Student: Here are a flavin reductase family protein and a nanobody designed against it.

Target: MTHNPGNDATDGISPLEFRQTLGRFASGVTIVTAQDGEERRGMTASAFVSVSLTPPLILVSVDKRAHMHALLGQEDVTHFGVNVLSAAQRHLSDHFAGRPGPDEQVPWFMHERVPLIGGTIAQLVCRKHEVIEAGDHTLYLGFVEYSRYTDDDPLLYFRGQYHELG

Starting nanobody: QVQLVESGGGLVQPGGSLRLSCVDSRSSTFVGEQNWYRQAPGKERELVAALNEDGSTTYADSVKGRFTISRDNAKNTVYLQMRDLKPEDTAVYYCNLWDPFSFYTLPWGQGTQVTVSS

The predicted pose of the binder on its target:
């Protein structure tokens, strides 16, 4: 049997088409944070979703190539932070994405044993709730144990570029 | 094991030309934004040219009109054609791939030295 190939299960759409299409969904930008022994680690991510109110759950999608993936995969790493960047914090997005830039002091602070980033418009402290492998990423559901927010404007991401509210 | 390999650097007189090459040893199709950076002694690494996913290009003001970034998909190679070279272009040049979907930057290679002097 033959059919007109397209987005069937063997091929799907191309990675370029996928990124261009999904880039139309504007988002904020987060830094996922966790303690790695005595070091604090962060990873830029826009794949963040509010999942449930009762219980309070969120989801982050983490690339298997990232150091954070290996770290969050450890059983003894039970908690992670999610830090929503302000419009003034593009440099932190680039920093935690591994892009070149001037060295600068990340405004780390601790909530109990979980590192968080100061100056962000929202911070969440999450206990790992469920871990789901999904292709070249792993999904981490987090039970939100603590949150804080400000009224500052967000850093936005749209079509692979940073933006601000008008 | 992912590795980017830069080549094509050398010593050239002012006004001269060089073409840098960057090969992805994975031999897979490049995904994301392909970039050239440079780092002069005592300075921070700076973006020189970018080839965006949509095919558009971006250049640093200091090289605009003199440098051209391009890609040969058959050879899995990204090029930086440099013309009208100046002493201030002296630096180690690095290529890089940035995945804007995952906010992931490939590990840096060793770079290739470009020296412009009379």

How does the nanobody sit?

Tutor: Numbering each chain sequentially, its CDR3 makes most of the contact. Binder Phe103 nestles among target Thr44, Ala45, Ser46, Ala97, Tyr157 and Tyr162, while binder Phe101 lies against target Phe18, Arg19 and His137. Binder Glu33, Glu53 and Asp99 pair with target arginines, and the framework leans on target Pro100 and Pro102. All structures and binding changes here are computed predictions, not measurements.

Student: Would phenylalanine in place of binder Trp98 make binding weaker or stronger?

Tutor: Stronger, the prediction says, so this becomes the current lead. Tryptophan rests against target Arg99; phenylalanine keeps that contact and adds Ala97. The smaller ring may fit this loop more snugly.

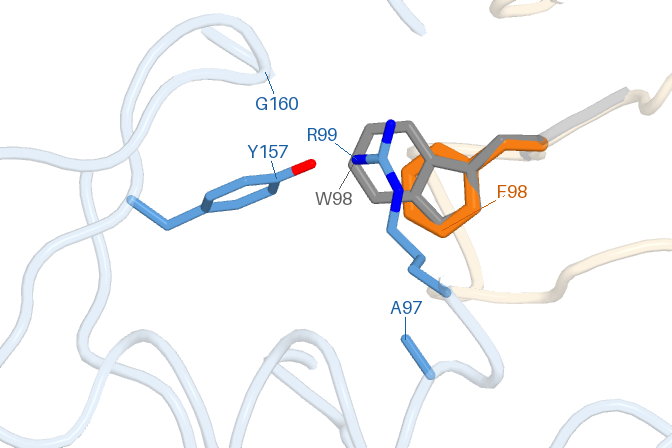
Phenylalanine in place of Trp98 near target Ala97 and Arg99, with the old side chain gray, the new orange and target residues blue. Here and below, any dashes link polar atoms that lie close in one sampled model; the text counts only contacts that most of the models share.

Student: Say whether tyrosine in place of binder Thr105 raises binding.

Tutor: It doesn't; predicted binding falls, and threonine stays. Threonine hydrogen-bonds to target Ala97's backbone and touches Gly98. Tyrosine reaches Arg99 too, but binder Phe98 loses that arginine, and contacts with target Pro100 and Tyr157 also go. The ring probably crowds its neighbors.

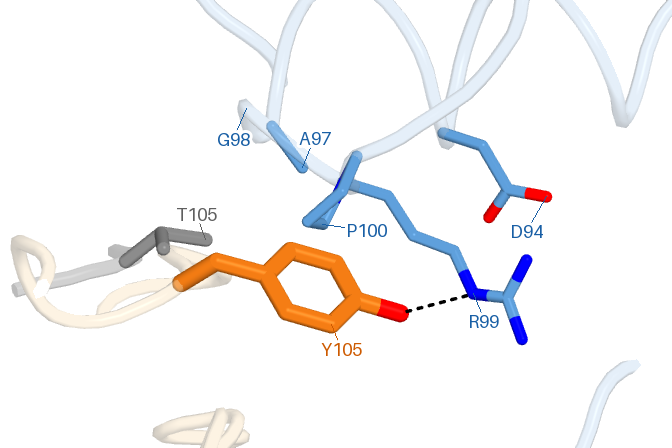
Tyrosine in place of Thr105, with target Ala97, Gly98 and Arg99.

Student: With leucine in place of binder Val31 and serine in place of binder Pro100, would it bind less well?

Tutor: No, about as well in the prediction, so neither is kept. Leucine trades a backbone hydrogen bond to target Arg19 for packing against Pro15, Leu16 and Arg19. Serine trades proline's backbone bond to target Tyr157 for packing there and a bond to Arg19. Gains and losses may cancel.

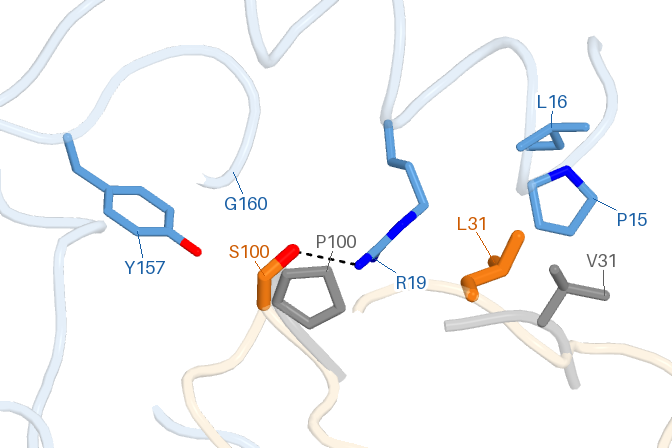
Leucine in place of Val31 and serine in place of Pro100, with target Leu16, Arg19 and Tyr157.

Student: Explain what tryptophan in place of binder Asn35 and asparagine in place of Phe103 do to binding.

Tutor: They are predicted to impair it severely, leaving no reliable pose. Asn35 only grazes target Arg99, whereas Phe103 is well surrounded. Losing that ring is a plausible cause, though the added tryptophan could also matter.

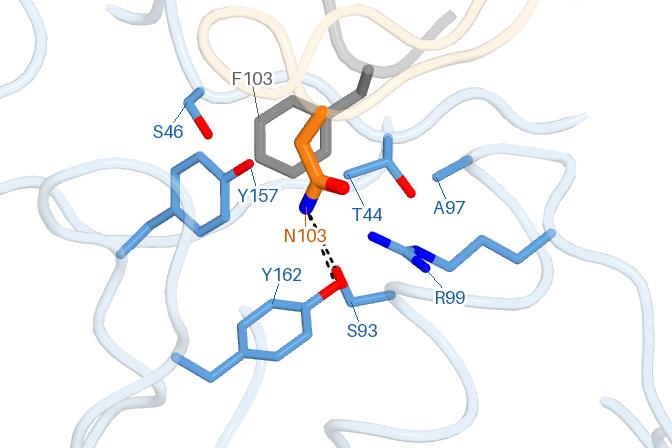
Asparagine in place of Phe103, with target Thr44, Ser46, Tyr157 and Tyr162.

Student: How do tyrosine in place of binder Val31 and serine in place of Phe103 alter the interaction?

Tutor: The modelled interaction is greatly diminished, with no dependable placement. Val31 bonds to target Arg19 through its backbone, which tyrosine could in principle preserve. Serine cannot fill the phenylalanine's space, so suspicion again falls on position 103.

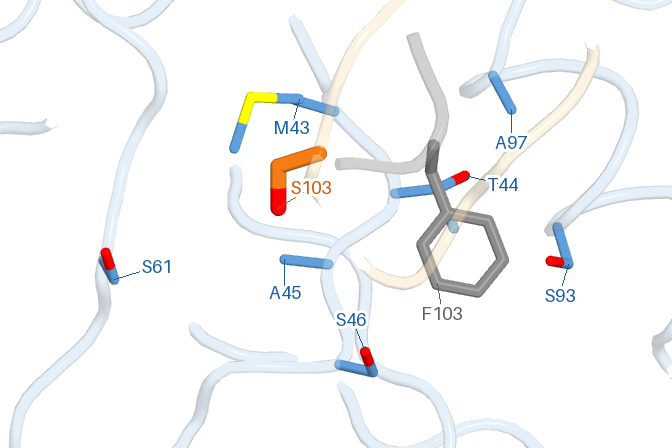
Serine in place of Phe103, with target Thr44, Ala45 and Ser46.

Student: Is binding weaker or stronger with glycine in place of both binder Phe98 and Thr105?

Tutor: Much weaker, most likely, and the pose is uncertain. Both side chains meet the target's Ala97 to Arg99 stretch. Glycines remove them and may loosen CDR3 as well.

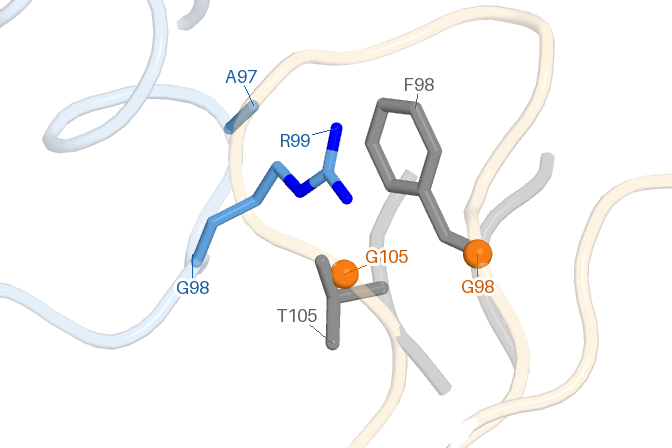
Glycine in place of Phe98 and Thr105, laid onto the earlier pose beside target Ala97, Gly98 and Arg99.

Student: Does phenylalanine in place of binder Tyr104 raise binding?

Tutor: It doesn't; it lowers predicted binding. The ring still lies against target Arg65 and now touches Ala66, so contacts don't explain the drop. The missing hydroxyl may suit these polar surroundings.

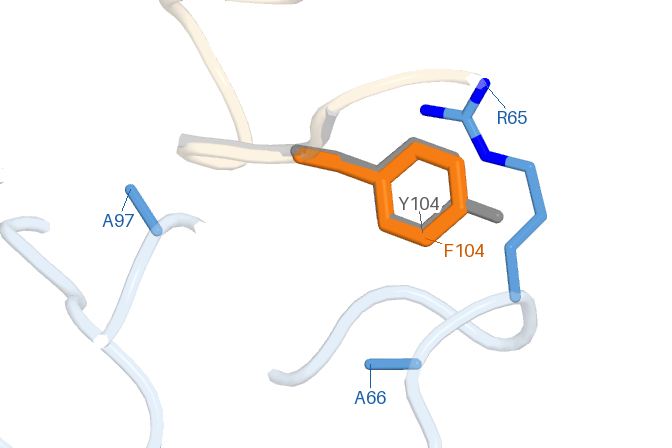
Phenylalanine in place of Tyr104, with target Arg65 and Ala66.

Student: Would arginine in place of binder Phe30 and leucine in place of Phe98 bind less well than the current lead?

Tutor: Yes, far less well by prediction, without a convincing pose. Phe30 only brushes target Arg19, but arginine could bring repulsion there. Leucine removes the flat ring lying against target Arg99. Either could be responsible.

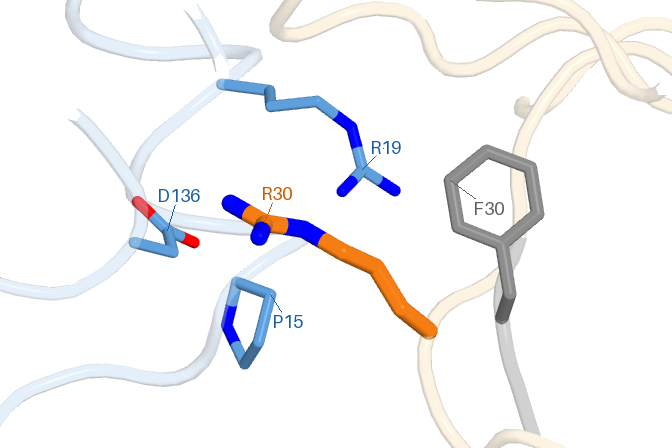
Arginine in place of Phe30, laid onto the earlier pose beside target Pro15 and Arg19.

Student: What do leucine in place of binder Phe103 and isoleucine in place of Leu106 do to binding?

Tutor: They sharply impair computed binding, and no pose is trustworthy. Leu106 hardly meets target Arg65 and its swap is conservative. That suggests position 103 needs aromatic size and shape beyond mere greasiness, although no step changes it alone.

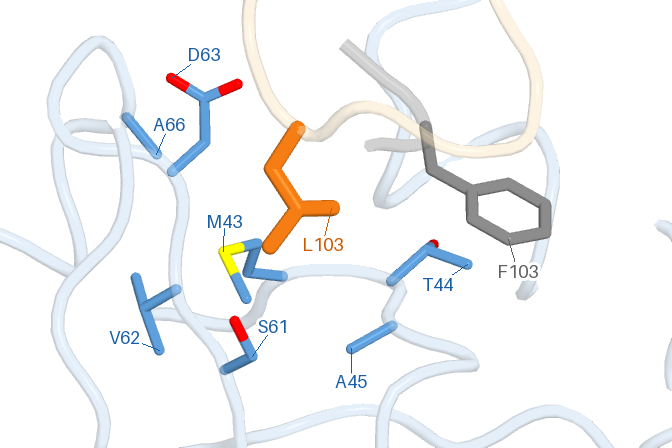
Leucine in place of Phe103, laid onto the earlier pose beside target Thr44, Ala45 and Asp63.

Student: State how threonine in place of binder Glu53 and tryptophan in place of Tyr104 alter the interaction.

Tutor: It is greatly diminished in the prediction. Glutamate touches target Leu16 and forms a salt bridge with Arg19; threonine holds neither. Tryptophan meets target Arg65 and Ala66, just as the unfavorable phenylalanine does. Both swaps may cost something, even though binder Asp99 picks up Arg19.

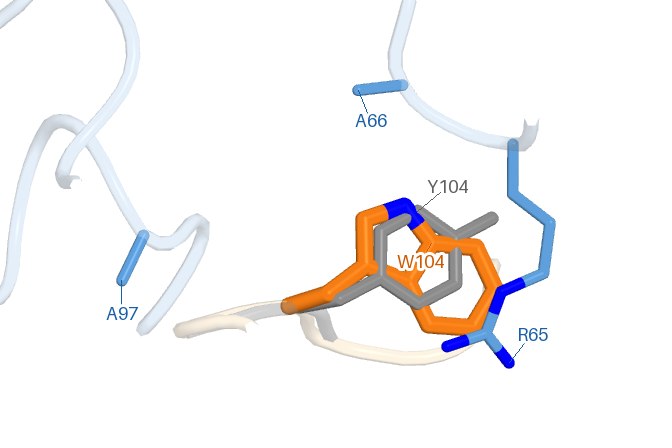
Tryptophan in place of Tyr104, with target Arg65 and Ala66.

Student: Weaker or stronger with leucine in place of binder Phe98 and tyrosine in place of Phe101?

Tutor: Far weaker, most likely, with no settled pose. Tyrosine retains a ring for target Phe18, Arg19 and His137, while leucine offers none to Arg99. Leucine now features in two steep drops, making it the likelier cause.

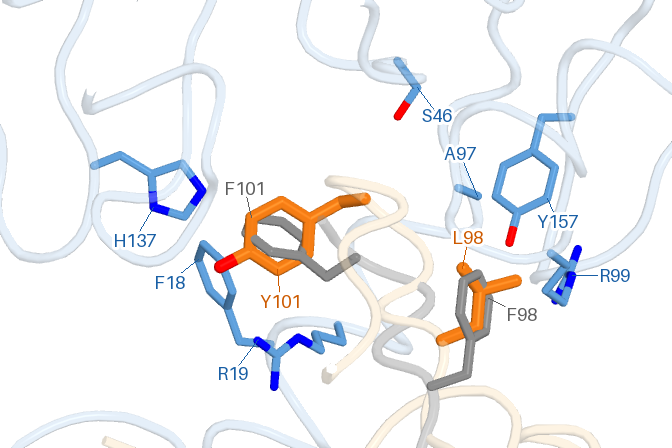
Leucine in place of Phe98 and tyrosine in place of Phe101, with target Phe18, Arg19, Arg99 and His137.

Student: Say whether histidine in place of binder Phe101 raises binding.

Tutor: It doesn't; predicted binding drops steeply and the pose becomes unreliable. This swap comes alone, so the position clearly matters. Histidine's smaller, more polar ring probably covers target Phe18, Arg19 and His137 poorly.

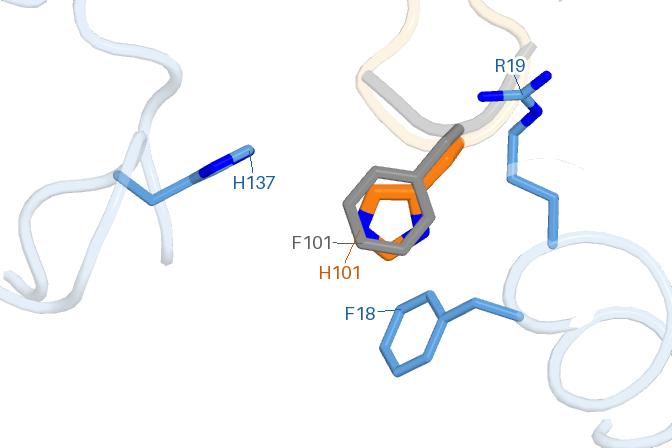
Histidine in place of Phe101, with target Phe18, Arg19 and His137.

Student: Would tyrosine in place of both binder Gly32 and Phe101 bind less well?

Tutor: No, it is expected to bind better and becomes the current lead. Tyr101 keeps phenylalanine's partners. Gly32 skims target Arg19, and Tyr32 lightly reaches Arg65 too. Binder Asp99 gains a salt bridge to target Arg19, and Thr105 a hydrogen bond to target Gly98's backbone. The loops may sit better, but neither swap earns sole credit.

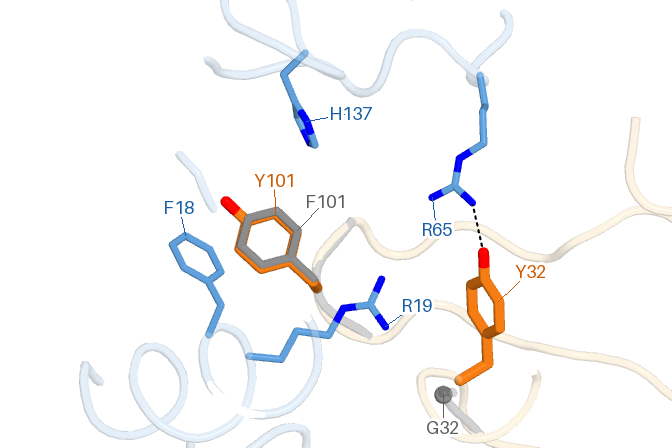
Tyrosine in place of Gly32 and Phe101, with target Phe18, Arg19, Arg65 and His137.

Student: Explain what aspartate in place of binder Ser56 and phenylalanine in place of Tyr101 do.

Tutor: They leave predicted binding about unchanged, so the current lead stands. Ser56 has no steady partner and aspartate just grazes target Gln161, though binder Asp54 gains bonds to target Gln20 and Arg159. Both rings at 101 make the same contacts, suggesting the hydroxyl is dispensable.

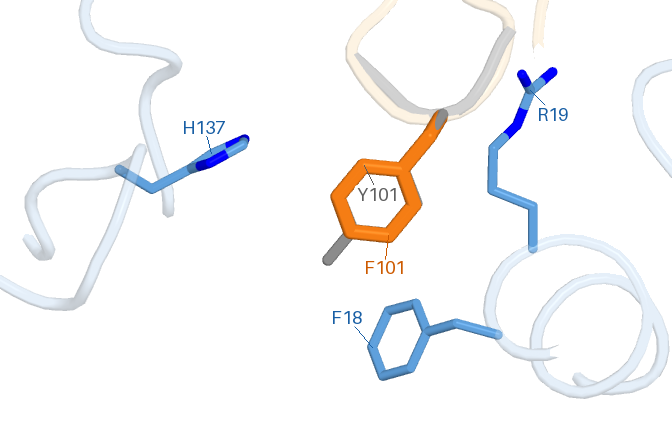
Phenylalanine in place of Tyr101, with target Phe18, Arg19 and His137.

Student: How does aspartate in place of binder Glu53 alter the interaction?

Tutor: The modelled strength is essentially unaltered, and glutamate stays. In the current lead it only rests on target Leu16. Aspartate keeps that and bridges to Arg19, perhaps adding little because binder Asp99 already pairs with that arginine.

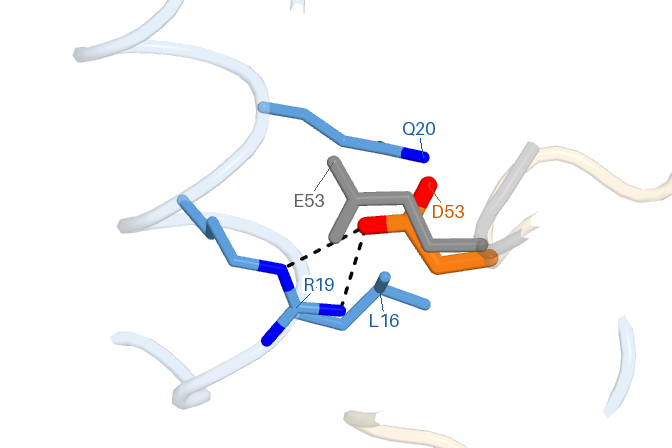
Aspartate in place of Glu53, with target Leu16 and Arg19.

Student: Weaker or stronger with valine in place of binder Phe30 and glutamate in place of Asp54?

Tutor: Stronger, most likely, and both are kept. Position 30 scarcely touches target Leu16 either way. Asp54 only brushes target Gln20, whereas the longer glutamate forms salt bridges with Arg24 and Arg159. That reach plausibly explains the gain, though valine may contribute.

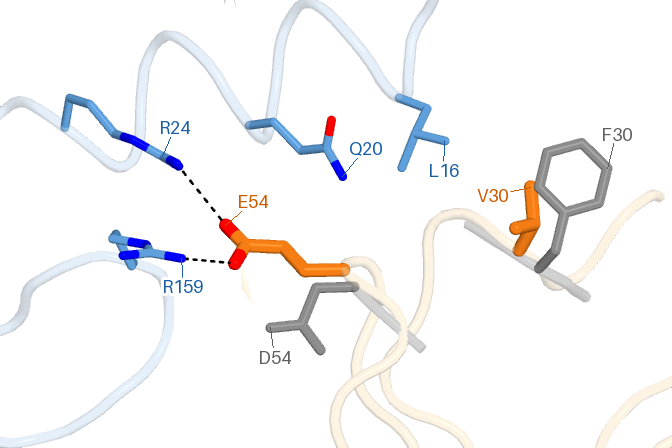
Valine in place of Phe30 and glutamate in place of Asp54, with target Leu16, Arg24 and Arg159.

Student: Which design comes out best?

Tutor: That one, carrying Val30, Tyr32, Glu54, Phe98 and Tyr101. It is predicted to bind far better than the start, with moderate confidence in its interface.

Final nanobody: QVQLVESGGGLVQPGGSLRLSCVDSRSSTVVYEQNWYRQAPGKERELVAALNEEGSTTYADSVKGRFTISRDNAKNTVYLQMRDLKPEDTAVYYCNLFDPYSFYTLPWGQGTQVTVSS

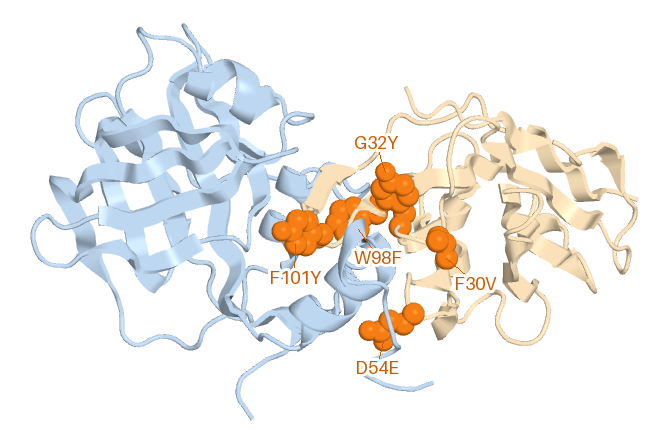
The whole final complex, with the target pale blue, the binder pale orange and side chains that differ from the start as orange spheres.

Student: What does this target want from a binder?

Tutor: The predictions favor an aromatic CDR3: phenylalanine at 103 among target Thr44 to Ser46, Tyr157 and Tyr162; phenylalanine or tyrosine at 101 against Phe18, Arg19 and His137; phenylalanine at 98 against Ala97 and Arg99; and tyrosine at 104 beside Arg65. Compact Thr105 bonds to the target backbone, and Tyr32 hydrogen-bonds to target Arg65 in the final model.

Around that core, they favor acids that reach the target's arginines: binder Glu33 for Arg99, Glu54 for Arg24 and Arg159, and Asp99 for Arg19 and Arg65, with either acid at 53. They disfavor histidine at 101, tyrosine at 105 and other rings at 104, and, judging from paired swaps, nonaromatic residues at 98 or 103.